# Designing a minibinder for a Peptoniphilus DUF3783 protein

The target is a DUF3783 domain-containing protein from Peptoniphilus, and the binder is a helical protein of 64 residues.

Target sequence: MDKIILYGFTKDLNLKLQAIAKEFEIETIYTGDKDLKVPMEDILNYKKSEPDYKNFSHDISFIFFSNMDRNKLYDFLKVANKMGINLPHKSVATPNNLRWTLEYLMDHIKDEHRVVTKWKKLGEYVKRLESDETIEIEKEVRDEIIEKAHSFKTDMNLTEEMIDELILKIEEYLKD

Starting binder: METPEEAIDSVQKIRSGDLDEDIEAYMQIQVFKVLKAKGIKKPESFDELEKMSDEELIKLFFGE

Predicted structure:
């Protein structure tokens, strides 16, 4: 049975996500703070769950997808997007993450999303540097920044700090 | 830095093909950082990691 696990959504969002899930024949499992130390594989075996709208100690709206065809997952996300539902913290089941607790998985996804967001922001800034002739920057400096950003894609020593530093350098030139 | 368990999870996610190319590139870097930190020199390409079974990934990252 295809399943989703929900943590931290408002009542309105839970209702919308459940409605989409029903249309796709997906079972919805609700979680709360009582489930934080429970492995994902055990949460998937819940017989009954009730929505928890109030007592979330973690500031996250998290969705987990299990036993789901890739095309079905993609179509689910398209419908959610068309309804204006934002799902920044999501995960698919893997053999490894099924053994993780809900809390550990959410912490991992939150950290991952934070850094990926910076990575995407850097990419957008580089595109803006390449296309926006109104930015006051010397060609040599612009080319150096762009070259450095592209080198990150193959840099095995890349750190979050390096991404941050280049973002900040670009922002000095993007005076609004 | 990712743990060995998190690195295996990342390989499994990338196999699914549900990620944006830029996100996949970043995740690939993180996986190789874990291999480097453990002193594991092979494989040198992510394509080889993607072809590995889950049992092979466990042996690679945990030395079994």
């Amino acid at each position: 049975m295809d399943k989703i696990i929900l943590y931290g959504f408002t009542k309105d969002l839970n209702l919308k996500l459940q409605a989409i899930a029903k249309e796709f024949e997906i079972e919805t499992i609700y979680t709360g703070d009582k489930d934080l130390k429970v492995p994902m594989e055990d949460i998937l075996n819940y017989k009954k769950s009730e929505p928890d709208y109030k007592n979330f100690s973690h500031d996250i709206s998290f969705i987990f997808f299990s036993n789901m065809d890739r095309n079905k997952l993609y179509d689910f996300l398209k419908v959610a997007n068309k309804m204006g539902i934002n799902l920044p913290h999501k995960s698919v089941a893997t053999p490894n993450n099924l053994r993780w607790t809900l809390e550990y998985l959410m912490d991992h996804i939150k950290d991952e999303h934070r850094v990926v967001t910076k990575w995407k922001k850097l990419g957008e800034y580089v595109k803006r540097l390449e296309s926006d002739e109104t930015i006051e920057i010397e060609k040599e400096v612009r080319d150096e920044i762009i070259e450095k950003a592209h080198s990150f894609k193959t840099d095995m020593n890349l750190t979050e700090e390096m991404i941050d530093e280049l973002i900040l350098k670009i922002e000095e030139y993007l005076k609004d | 830095m990712e743990t060995p368990e998190e690195a295996i999870d990342s390989v499994q996610k990338i196999r699914s093909g549900d990620l944006d190319e830029d996100i996949e590139a970043y995740m690939q870097i993180q996986v190789f950082k874990v291999l480097k930190a453990k002193g594991i020199k092979k494989p040198e390409s992510f394509d080889e990691l993607e072809k590995m079974s889950d049992e092979e990934l466990i042996k690679l990252f945990f030395g079994e």

At the outset, binder helix 1 meets a largely polar patch around target T94, N96, N97 and W100. Helix 2 runs past target V116 and W119 to the loop bearing M156. All structures and binding outcomes here are predictions drawn from modelled interfaces, not measurements. Each variant is compared with the reference, meaning the best design so far.

## Around the target's N96 and R99

I58E changes a helix 4 residue that has no stable contact with the target. It makes predicted binding stronger. The glutamate forms a salt bridge with target R99, so an added charge pair probably explains the gain, although binder G17 and D18 also pick up contacts with target R70. I58E is carried forward.

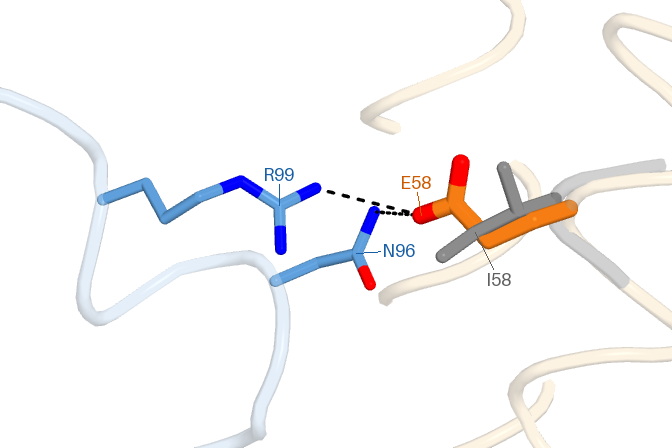
I58E near target N96 and R99, with the old side chain gray, the new one orange and target residues blue. Each close-up shows one of several predicted models, with close polar atoms joined by dashes; the description keeps to bonds found in a majority of the models.

E5M replaces a helix 1 glutamate that hydrogen-bonds to target N96 and W100 and pairs with R99. It would seem to leave predicted affinity far lower. The binder can no longer be placed reliably, plausibly because methionine offers neither the charge nor the oxygen atoms that those interactions use.

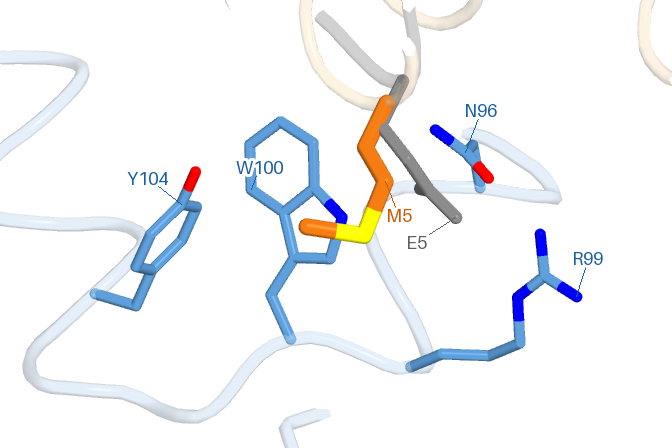
E5M with target N96, R99, W100 and Y104.

I8L alters the helix 1 side chain resting against target N96. In summary, it is a predicted setback, and the binding arrangement becomes uncertain. Leucine matches isoleucine in size but branches farther from the backbone, which suggests that shape matters here.

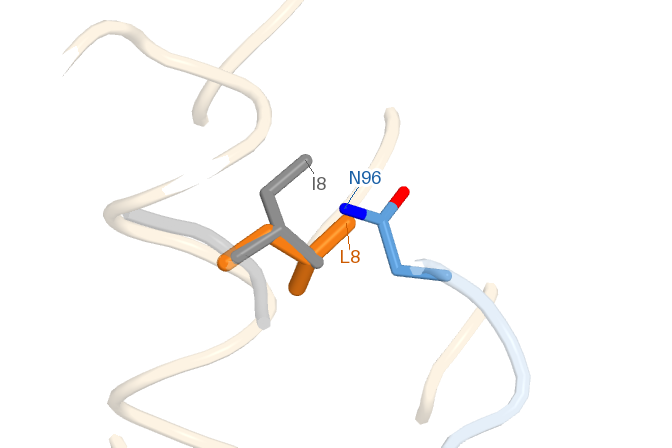
I8L beside target N96.

## The target's K153 to L158 stretch

I29Y changes a helix 2 residue lying against target K153. The predicted call is reduced binding. Tyrosine still touches K153, reaches target D155 and L158, and hydrogen-bonds to the D155 backbone. Elsewhere, binder K36 gains contact with target M156, while binder M27 loses target E112. The added contacts do not explain the decline, though the bulky ring may shift how the helix sits.

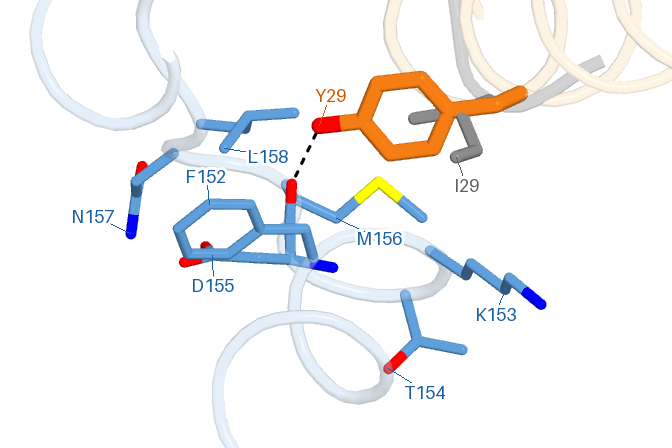
I29Y alongside the target stretch from F152 to L158.

## Helix 1 and the binder's N-terminus

Q12F replaces a glutamine that nestles against target T94, P95 and N96, hydrogen-bonding to T94 and to the side chain and backbone of N96. The change makes predicted binding much weaker. No dependable complex emerges, and a rigid aromatic ring is probably hard to fit into this close, polar setting.

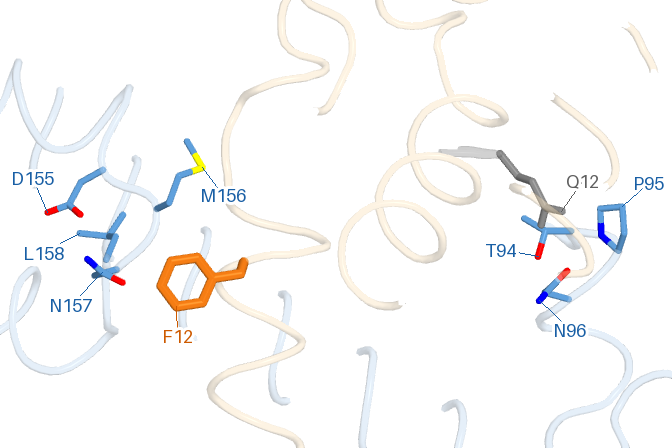
Q12F laid onto the earlier design's pose, with target residues including T94, P95, N96 and M156.

Q12E keeps the shape of that same glutamine at target T94 to N96 but turns its amide into an acid. The expected effect on affinity is strongly detrimental. The binder's position is again unresolved. Glutamate cannot donate side-chain hydrogen bonds, and burying its charge here is likely costly.

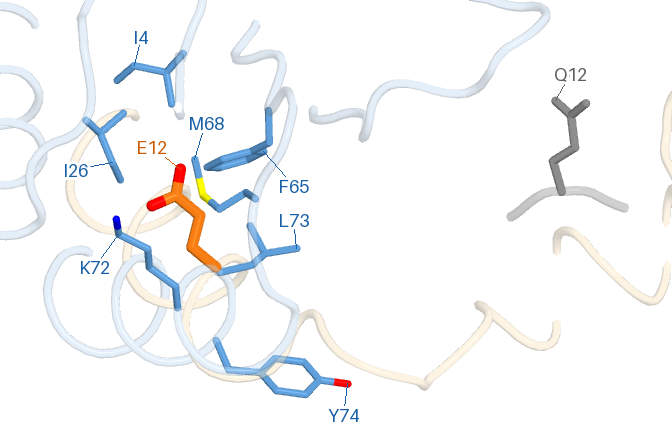
Q12E superimposed on the earlier design's pose, with target residues including F65, M68, L73 and Y74.

D9E + Q12E + M27K + F32L spans helices 1 and 2. In the reference, binder D9 hydrogen-bonds to target T94 and N97 and leans on W100, and binder Q12 sits at T94 to N96. Binder M27 and F32 touch target E112 and M156, respectively. The set makes modelled binding far weaker, with no trustworthy docking. Q12E is very damaging alone and could account for this, so the other changes cannot be judged.

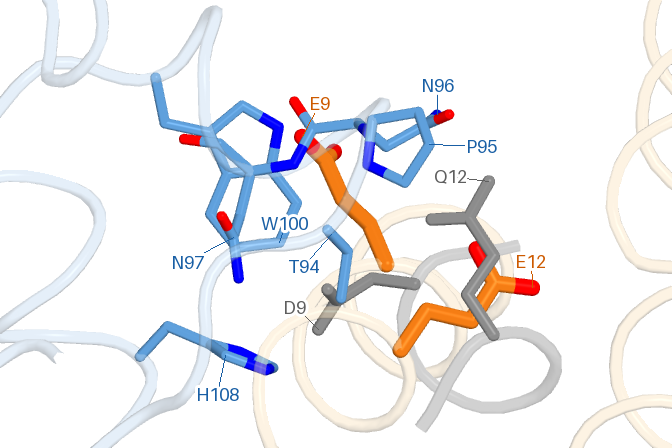
D9E and Q12E laid onto the earlier design's pose, near target T94, N96, N97 and W100.

E5Y puts an aromatic ring where glutamate engages target N96, R99 and W100. It would seem that computed affinity ends up much lower. The model settles on no clear complex. Tyrosine can hydrogen-bond, but it is bulky and neutral, so it presumably cannot stand in for an acid facing R99.

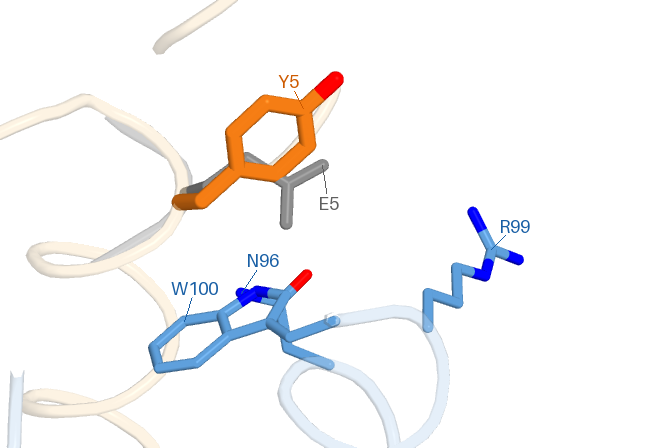
E5Y with target N96, R99 and W100.

D9H replaces the aspartate that bonds to target T94 and N97 beside W100. In summary, this is a large predicted setback, and the bound geometry is left in doubt. The larger, mostly neutral histidine ring probably cannot reproduce the hydrogen bonding of a short carboxylate.

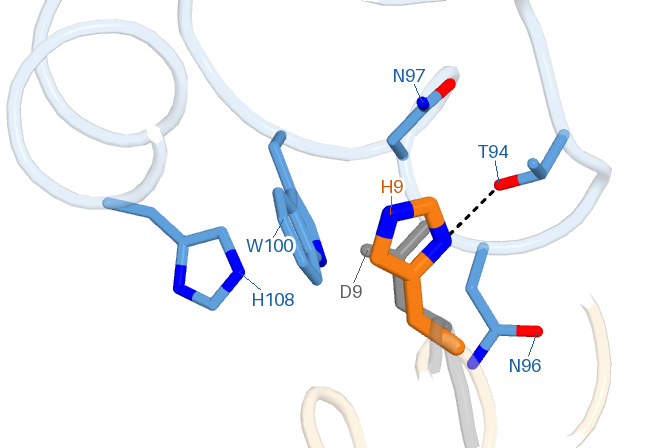
D9H among target T94, N96, N97, W100 and H108.

E2I changes a glutamate in the binder's N-terminal loop that lies near target E112, also an acid. The predicted call is enhanced binding. Isoleucine makes no lasting target contact, so relief of charge repulsion is the likely benefit. Binder E5 now also presses against target N96 and W100, although binder K13 loses its salt bridge to target E112. E2I joins I58E in the reference.

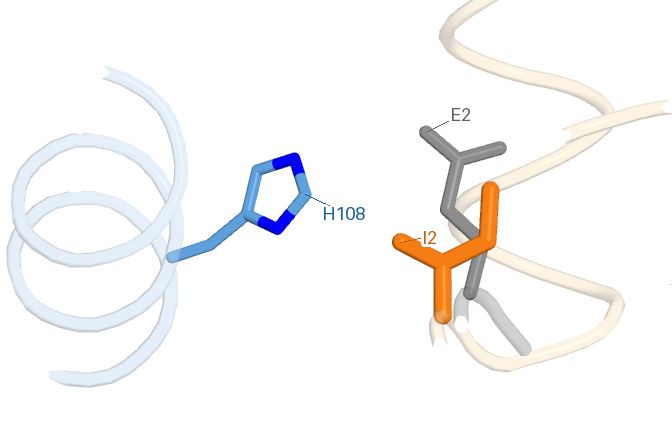
E2I shown with target H108.

## The binder's central loop and flanking helices

D18R + D22S + Y26V + K36L alters the loop and helix 2. Binder D18 pairs with target R70, and the binder D22 backbone bonds to target W119. Binder Y26 covers target V115, V116 and W119, while binder K36 touches target M156 and bonds to N157. The expected effect on affinity is beneficial, and the whole set enters the reference.

Binder R18 hydrogen-bonds to target N67 and the M68 backbone, and lies along R70, L73 and V92. Binder S22 keeps the backbone bond, V26 retains target W119, and L36 retains target M156. Binder K13 regains its salt bridge, and the G17 backbone reaches target Y74. Arginine's long reach is an appealing explanation, but no change is tested alone, so the credit belongs to the set.

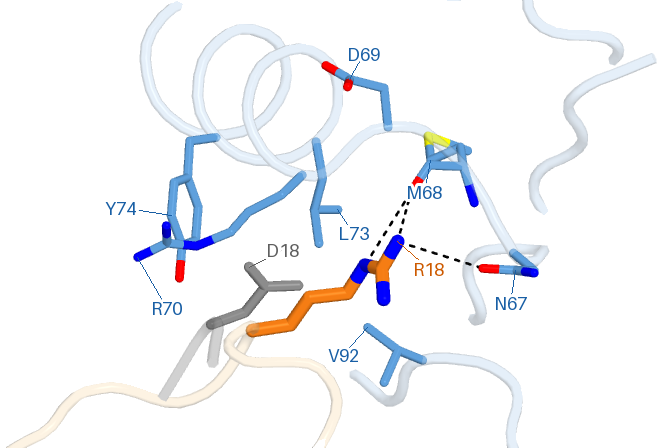
D18R with target N67, M68, R70, L73, Y74 and V92.

E5L removes the acid that now both packs against and bonds to target N96 and W100 while pairing with R99. It would seem to leave predicted affinity lower. Leucine keeps only the backbone hydrogen bond to N96, and binder Q12 loses some of its hold on that residue too. Together with the methionine and tyrosine variants, this suggests that position 5 depends on its carboxylate.

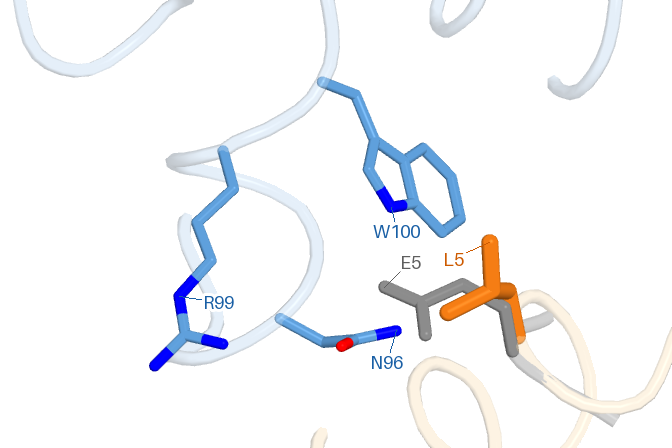
E5L near target N96, R99 and W100.

F32S removes the helix 2 ring that rests on target M156. In summary, it is a major predicted setback. No convincing bound arrangement remains, likely because small, polar serine cannot supply the hydrophobic surface that suits methionine.

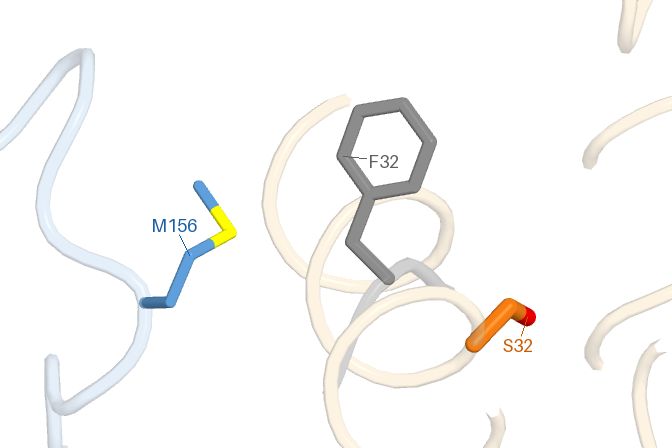
F32S laid onto the earlier design's pose, beside target M156.

I8K + D9H + R18T + V26R touches several patches. Binder I8 meets target N96, binder D9 meets T94, N97 and W100, binder R18 occupies the patch around R70, and binder V26 rests on W119. The predicted call is sharply reduced binding, without a reliable complex to inspect. D9H alone causes a large loss and may be explanation enough, leaving the other contributions unknown.

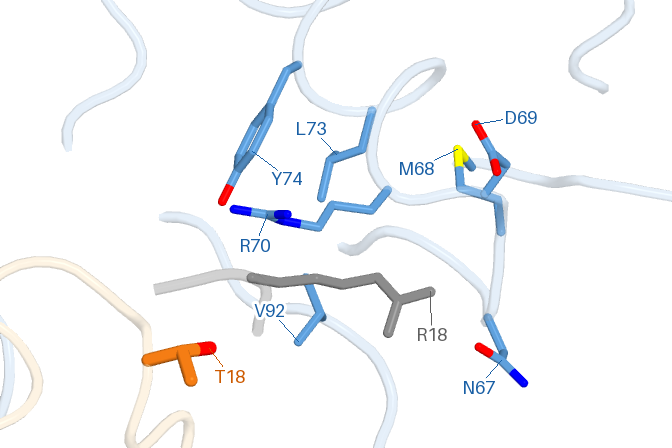
R18T superimposed on the earlier design's pose, with target N67, M68, R70, L73 and V92.

Q12M + L19V + I23T + L36I changes the glutamine at target T94 to N96, a loop leucine grazing target Y74, the isoleucine on target V116 and K120, and the leucine on target M156. Essentially no effect on affinity is expected, and the reference stays.

Binder M12 lies against target T94 and N96 without hydrogen bonds, and binder V19 has no regular partner. Binder T23 keeps target V116, and binder I36 keeps M156. Binder E5 and I8 lose contacts with target N96, while binder D9 gains packing with N97 and binder K13 reaches S91 and T94. Gains may offset losses, and flexible, neutral methionine seems easier to accommodate at position 12 than a ring or an acid.

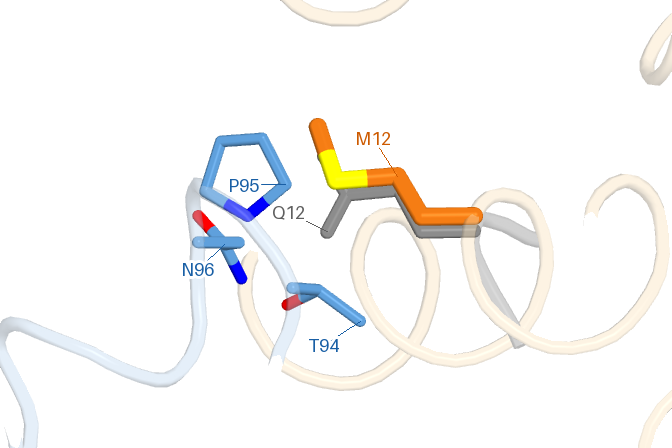
Q12M with target T94, P95 and N96.

D20A removes a loop aspartate that forms a salt bridge with target K120. It makes predicted binding far weaker. The binder's placement becomes unclear, suggesting that this charge pair is an anchor, though aspartate may also help shape the loop.

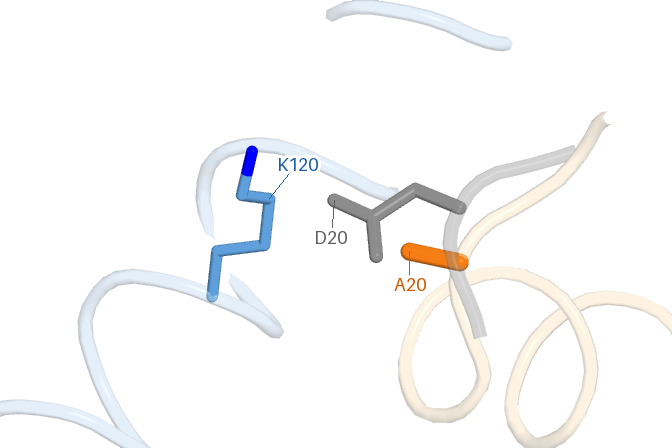
D20A laid onto the earlier design's pose, beside target K120.

I8T + D9N + R18V + A25I changes the isoleucine on target N96, the aspartate at target T94, N97 and W100, the arginine reaching target N67 and M68, and an alanine against target W119. It would seem to leave modelled affinity far lower.

Yet binder T8, N9 and I25 keep their predecessors' contacts. Binder V18 still meets target R70, L73 and V92 and adds a backbone bond to Y74, but the bonds to N67 and M68 disappear. Binder E5 also loses its backbone bond to target N96, amid some gains elsewhere. Those losses or the missing charge at position 9 may matter, but the contacts do not fully explain so large a drop.

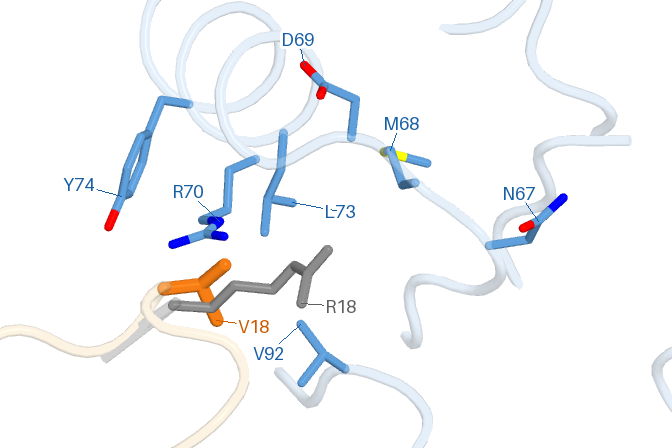
R18V among target N67, M68, R70, L73, Y74 and V92.

## The whole interface

The best design is E2I + D18R + D22S + Y26V + K36L + I58E. It has a confidently modelled interface and is predicted to bind far better than the starting binder.

Final binder: MITPEEAIDSVQKIRSGRLDESIEAVMQIQVFKVLLAKGIKKPESFDELEKMSDEELEKLFFGE

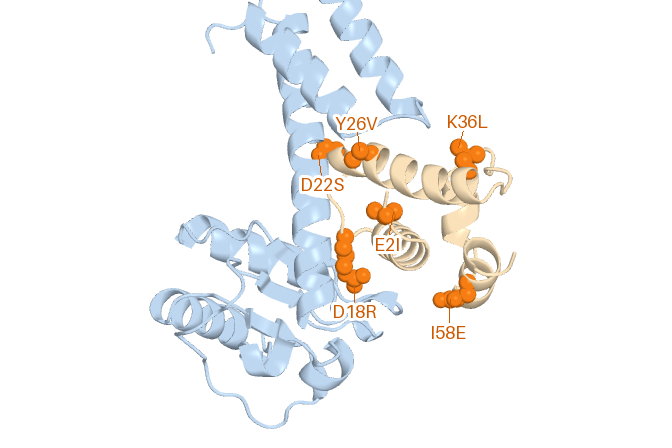
The final complex, with the target pale blue, the binder pale orange and side chains that differ from the start as orange spheres.

On helix 1, the predictions favor precise polar chemistry: glutamate at 5 for target N96, R99 and W100, aspartate at 9 for target T94 and N97, and glutamine at 12, where methionine is tolerated in combination. Isoleucine at 8 supports them. They also favor acids at binder 20 and 58, facing target K120 and R99, and an uncharged residue at 2.

Along helix 2, the models prefer hydrophobic contact with target W119 and M156, especially from phenylalanine at 32. Arginine at binder 18 looks well suited to the target patch around N67 and L73, though its support comes only from combined changes. The predictions argue against hydrophobic or aromatic replacements at binder 5, leucine at 8, histidine at 9, a ring or an acid at 12, tyrosine at 29, and trimming the side chains at 20 or 32.